# Antibody Fv variants against a HicB-like antitoxin

The target was the HicB-like antitoxin of toxin-antitoxin system domain-containing protein.

Target sequence: MKKYLVIFEHTSTGYSAYAPDLPGLAAFGETRAEVEQNAREGIAFHIEGLLLEGLPIPEPSTESATLEVAVA

Starting Fv sequence: VH: EVQLVQSGAEVKKPGESLKISCKGSGYTFTSFVIGWVRQMPGKGLEWMGYIITSLSFIRYSEKFKVQVTISADKSISTAYLQWSSLKASDTAMYYCARIPEDEGRIRPAAVWGQGTLVTVSS VL: DIVMTQTPLSLSVTPGQPASISCRSSQSVLTKDGNNLLHWYLQKPGQSPQLLIYEASNRASGVPDRFSGSGSGTDFTLKISRVEAEDVGVYYCMQNLEFPYTFGQGTKVEIK

Predicted structure:
């Protein structure tokens, strides 16, 4: 079981998602729950494909934080 | 009959946006992957990316990931390729192709759209 | 990316004569299960690509038996035993082991 950081962004039609450690992948959904499930299933499909072909699995290496900063 | 029907040819100027379409019929749209292939004038074929239509999950070739957006609308069995700001170098024929998948294994595409010629010139 | 290199890039053939096209990949396209993820397409003038051969040696539905494929790993060959006028176009090899899936440069086949 590997843990990949997934970034969610609000769009005009819902949400998009990507994983910094899995470049070139994107997911969309109308709701936050839908896009998260789509990303989970899509990433699983991608990793399964790599395993089936004997290709290297990218290692998760990205972290995130929410920082509180003062703005004018 | 299984078909992919693409939108018609486009003549555009640099800086304009464009969204071209690929409509699937004769099969269950969400059971297949749709990929996009570019063919520049007089050149070969290159995969741009694909979308797992049931999941709205996209994989882009590194070369194209900031150049285009791939999407689909399942309710009308249609995949899209779009540019926010066209360049002259985007002049090409664009094909969509239906990519079979079997138990996680990607198969070669046998069903292709007829192509959409995009011409971008001043 | 896996680079696919075709030779020759152009081929002029007398009708009824054989033709042979080579495709080499920069790394093996053989899966751990023993499948070569190497495929051949024909793009006839003004048409979309059509699948001819999948997994190195299997003819796609409706493809005449004068087309055959062979090879494994990194070296592959497409043969046309007797070239016909309808075989004119550009032939591409393609791998789909590793994304981005990549085509060779193409081999243009013409009748002389």
């Amino acid at each position: 079981m590997k843990k990949y950081l997934v970034i969610f962004e609000h769009t005009s039609t819902g949400y998009s998602a990507y994983a910094p450690d899995l470049p070139g992948l994107a997911a969309f959904g109308e709701t936050r729950a839908e896009v998260e499930q789509n990303a989970r299933e899509g990433i699983a499909f991608h990793i399964e494909g790599l395993l089936l072909e004997g290709l290297p699995i990218p290692e998760p290496s990205t972290e995130s934080a929410t920082l509180e900063v003062a703005v004018a | 009959e299984v078909q992919l029907v693409q939108s018609g040819a486009e003549v555009k100027k640099p800086g304009e946006s464009l969204k071209i379409s690929c409509k699937g019929s004769g099969y269950t749209f969400t059971s297949f992957v749709i990929g996009w292939v570019r063919q520049m004038p007089g050149k070969g074929l290159e995969w741009m990316g694909y979308i797992i239509t049931s999941l709205s999950f996209i994989r882009y070739s590194e070369k194209f990931k900031v150049q285009v957006t791939i999407s689909a609308d399942k309710s009308i069995s249609t995949a899209y390729l779009q540019w926010s700001s066209l360049k002259a170098s985007d002049t090409a024929m664009y094909y969509c192709a239906r990519i079979p998948e079997d138990e996680g294994r990607i198969r070669p595409a046998a069903v292709w759209g007829q192509g959409t010629l995009v011409t971008v010139s001043s | 990316d896996i680079v696919m290199t075709q030779t020759p890039l152009s081929l002029s053939v007398t009708p009824g004569q054989p033709a042979s096209i080579s495709c080499r990949s920069s790394q093996s396209v053989l899966t751990k299960d023993g499948n070569n993820l190497l495929h051949w397409y024909l793009q006839k003038p003004g048409q979309s690509p059509q699948l001819l051969i999948y997994e190195a040696s299997n003819r796609a539905s409706g493809v005449p038996d004068r087309f055959s494929g062979s090879g494994s790993g990194t070296d592959f060959t497409l043969k046309i035993s007797r070239v016909e006028a309808e075989d004119v176009g550009v032939y591409y090899c393609m791998q789909n082991l590793e994304f981005p899936y990549t085509f060779g440069q193409g081999t243009k086949v013409e009748i002389k």

All structures and binding outcomes described here were predicted computationally, and none was measured.

## CDR-L1 and the body of CDR-H2

The first candidate carried D33R in the binder's light chain (LC; the heavy chain is HC, and each chain is numbered sequentially). Weaker binding to the target was computed for this mutation. LC D33 had made no steady target contact, and the arginine variant could not be placed reliably, so the contacts did not explain the loss. The starting design remained the template, the best design so far.

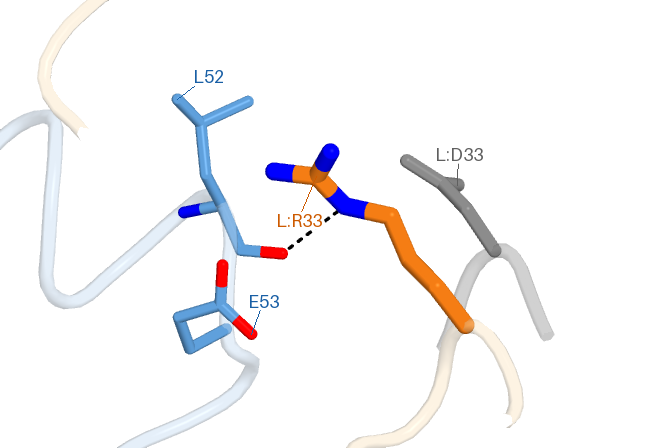
LC D33R with target L52 and E53, showing the old side chain in gray, the new one in orange and target residues in blue. Dashes in these pictures mark polar contacts in a single prediction; the description keeps to bonds found in a majority of the models.

Next came HC I52V/F57W, which was predicted to worsen binding greatly. HC I52 had rested against target F45, while HC F57 lay between the target's strand (L25, A26, A27) and helix (A39, G42, I43). The candidate gave no dependable binding geometry. Tryptophan may have been too large for that space, but its effect could not be separated from that of the shorter valine. Neither mutation was kept.

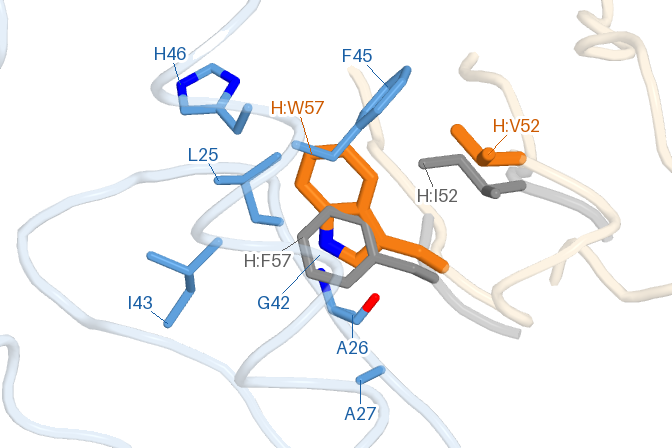
HC I52V/F57W with target L25, A26, A27, G42, I43, F45 and H46.

Introduced into this binder, HC I58W was a predicted setback for binding. The isoleucine had formed a backbone-to-backbone hydrogen bond with target A26 and packed against A26 and F28. A bulky indole might have disturbed this close approach to the strand, although the modelled complex was too uncertain to show it. The template kept isoleucine.

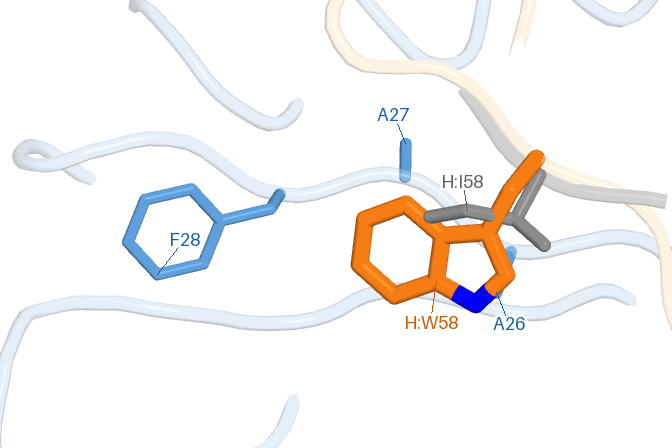
HC I58W with target A26, A27 and F28.

Judged against the template, the HC I52K/L55I candidate's predicted hold on the target was far firmer. HC K52 still lay against target F45, plausibly through its aliphatic stem. HC I55 preserved the leucine's backbone hydrogen bond to target N38 and its packing against E41, and added packing against N38. Meanwhile, HC F57 lost contact with target A27 and A39. A closer fit along the helix may have accounted for the gain, but neither mutation was tested alone. This candidate became the template.

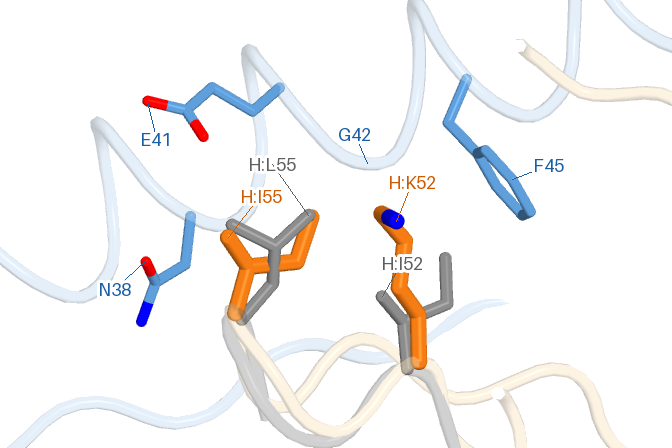
HC I52K/L55I with target N38, E41, G42 and F45.

## CDR-L1 and the strand-pairing edge of CDR-H2

Per the model, binding after LC D33R, relative to this new template, moved neither up nor down. Whereas the aspartate had only grazed target L52, the arginine packed against it, hydrogen-bonded to its backbone and formed a salt bridge with target E53. However, HC R105 lost its own salt bridge to E53, suggesting that one charge pair had merely replaced another. The mutation was not adopted.

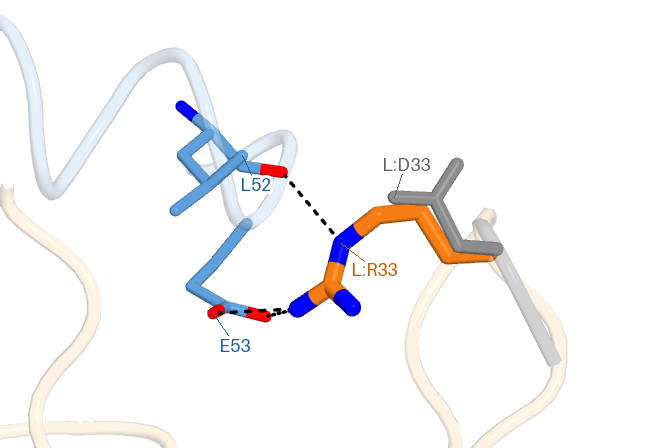
LC D33R with target L52 and E53.

Swapped into the template, HC S56R impaired computed binding. The backbone hydrogen bond with target F28 survived, but the serine's packing against F28 gave way to a salt bridge with target E34. The new charge pair apparently did not compensate for a poorer fit beside the strand, and serine was retained.

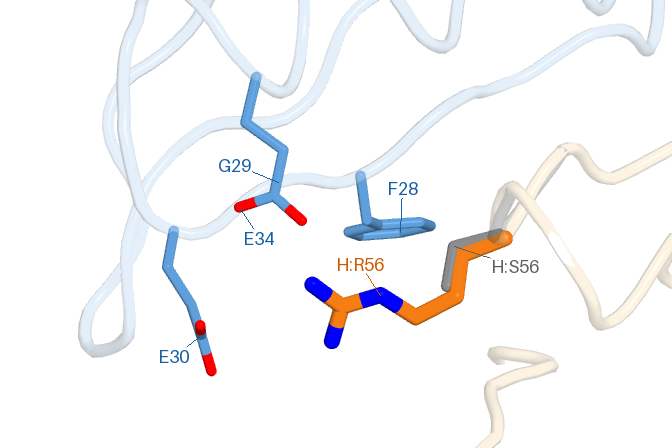
HC S56R with target F28, G29, E30 and E34.

For LC T31S, the computed result was tighter binding. The threonine had made only marginal contact with target E53, and the serine, smaller by a methyl group, had no consistent target partner. Elsewhere, HC F57 gained packing against target H46. The local contacts offered no clear explanation, so the effect may have been indirect. The mutation was carried forward.

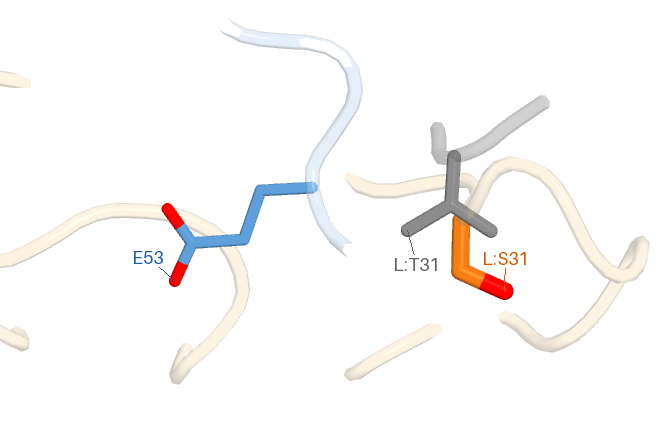
LC T31S with target E53.

The next candidate bore HC R59K, which was expected to worsen binding severely. The arginine had packed against both L25 on the target's strand and H46 on its helix, and no trustworthy arrangement emerged for the lysine variant. Because lysine preserves the positive charge, the result suggested a need for arginine's reach or its flat guanidinium group. The template was unchanged.

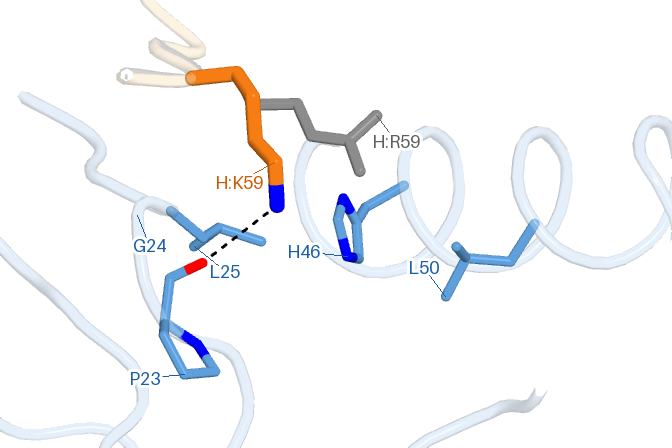
HC R59K with target P23, G24, L25, H46 and L50.

Once introduced, HC S56T was a setback for modelled binding. Threonine kept both the backbone hydrogen bond and the packing with target F28. Its neighbour HC F57, however, gained contacts with target A26 and A27 and lost the one with H46. The branched side chain may have shifted this aromatic ring from the helix toward the strand. Serine again stayed.

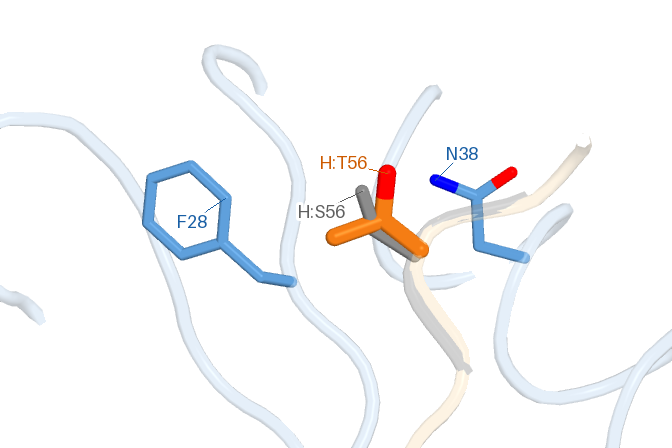
HC S56T with target F28 and N38.

## CDR-H3, CDR-L1 and HC position 56

Compared with the template, the HC E101H candidate's predicted hold was neither firmer nor looser. Histidine lay against target F45 as glutamate had, so that contact did not appear to require a negative charge. HC R105 and HC I106 gained packing against target E53 and F45, respectively, while LC E98 lost contact with target L55. The mutation was set aside.

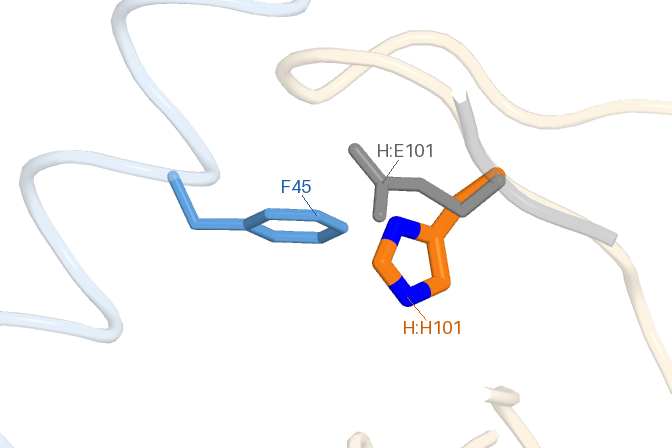
HC E101H with target F45.

According to the model, binding moved upward when LC D33R was placed in the template that now contained LC S31. The aspartate had lacked a stable target contact, whereas the arginine packed against target L52 and formed a salt bridge with E53. This time no contact was lost elsewhere. A positive charge thus seemed to suit the acidic end of the helix, but only in the right sequence background. This candidate became the template.

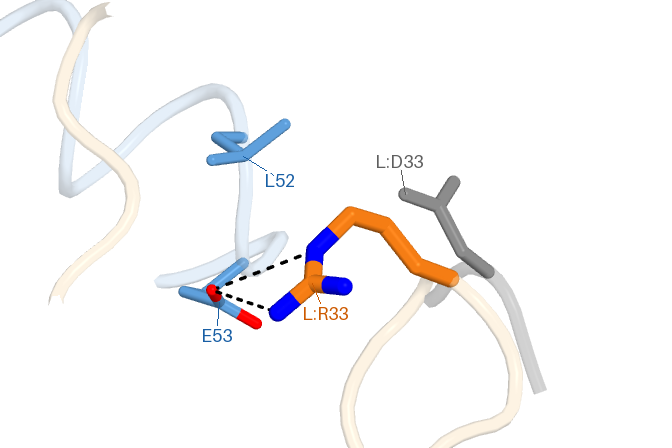
LC D33R with target L52 and E53.

Substituted into that template, HC S56N did not appreciably alter predicted binding. Asparagine reproduced the serine's backbone hydrogen bond and packing with target F28. Together with the arginine and threonine results, this suggested that the position accepted compact polar side chains without a branch at the β-carbon. The template kept serine.

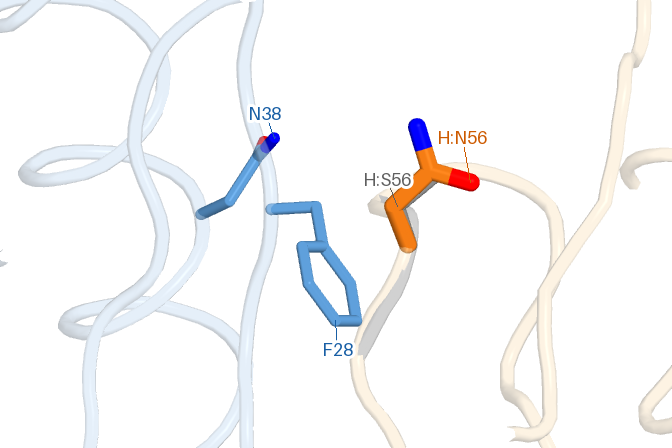
HC S56N with target F28 and N38.

Much weaker binding was computed for LC S31R. In the current template, the serine hydrogen-bonded to target E53. The incoming arginine packed against E53 and formed a salt bridge with it, but LC R33 lost both its own bridge and its contact with target L52. The two nearby arginines probably competed for one glutamate, and the mutation was dropped.

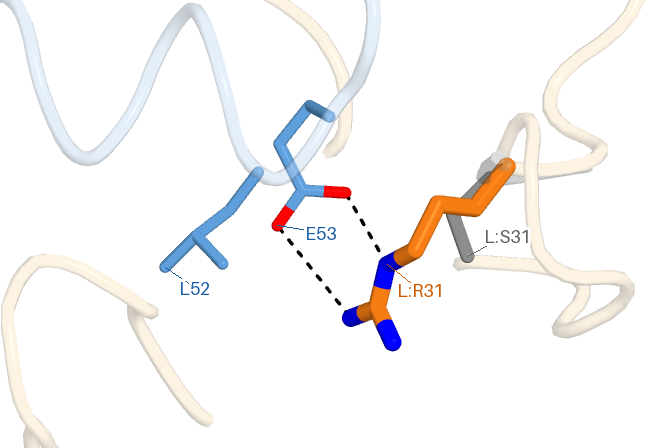
LC S31R with target L52 and E53.

## CDR-H1 and the other helix-facing loops

HC V33L, considered next, improved binding in the prediction. The valine had made no persistent contact with the target, whereas leucine reached target F45, a ring also contacted by HC K52 and HC E101. The longer hydrophobic side chain presumably covered more of this aromatic surface. The mutation entered the template.

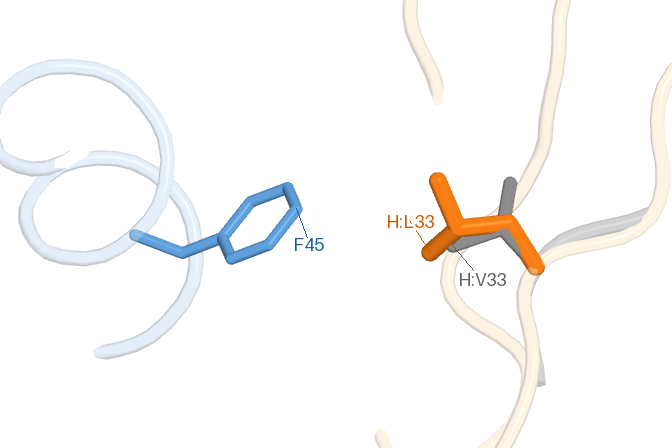
HC V33L with target F45.

Introduced together, HC E103Y/LC S31Y were a large setback for predicted binding. HC Y103 only brushed target E48 and L52, as the glutamate had, and also skimmed G49. LC Y31 exchanged the serine's hydrogen bond to target E53 for one to the L52 backbone, and packed against both residues. At the same time, LC K32 lost its backbone hydrogen bond with E53, and LC R33 lost its L52 packing and E53 salt bridge. The resemblance to LC S31R pointed to crowding at LC position 31, although a contribution from HC Y103 could not be excluded. Neither mutation was kept.

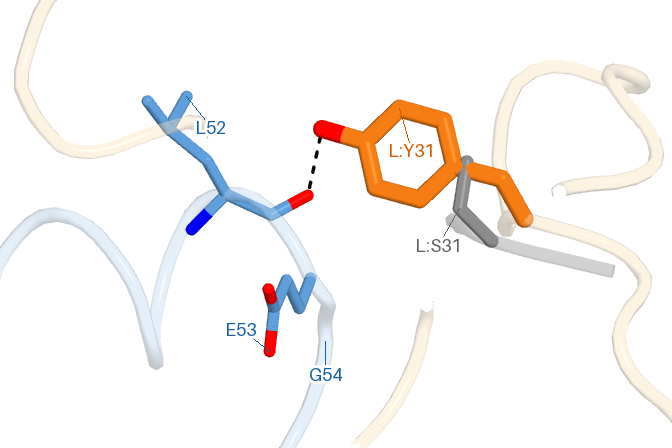
LC S31Y with target L52, E53 and G54.

## The whole interface

The best design combined HC V33L/I52K/L55I with LC T31S/D33R. It was predicted to bind far better than the starting design, and its interface was modelled with confidence.

Final Fv sequence: VH: EVQLVQSGAEVKKPGESLKISCKGSGYTFTSFLIGWVRQMPGKGLEWMGYIKTSISFIRYSEKFKVQVTISADKSISTAYLQWSSLKASDTAMYYCARIPEDEGRIRPAAVWGQGTLVTVSS VL: DIVMTQTPLSLSVTPGQPASISCRSSQSVLSKRGNNLLHWYLQKPGQSPQLLIYEASNRASGVPDRFSGSGSGTDFTLKISRVEAEDVGVYYCMQNLEFPYTFGQGTKVEIK

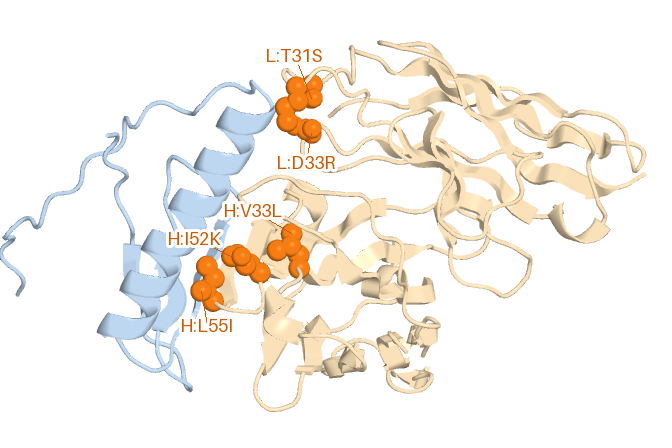
The whole final complex, with the target in pale blue, the binder in pale orange and side chains that differ from the start as orange spheres.

Along the target's strand and the preceding loop, the predictions favored backbone pairing of HC S56, I58 and Y60 with target F28, A26 and G24, respectively. Serine or asparagine suited HC position 56, and isoleucine suited position 58. HC F57 and R59 spanned strand and helix, and positive charge alone appeared insufficient at position 59.

On the helix, the predictions favored covering target F45 with leucine at HC position 33, alongside glutamate or histidine at HC position 101. HC K52 and I55 were favored as a pair, contacting target F45, N38 and E41. At the helix end, the preferred arrangement was a small serine at LC position 31 with an arginine at LC position 33 engaging target L52 and E53.

The predictions disfavored tryptophan at HC position 58, the HC I52V/F57W pair, lysine at HC position 59, long or β-branched residues at HC position 56, and bulk at LC position 31. New salt bridges brought no predicted benefit when they displaced existing contacts.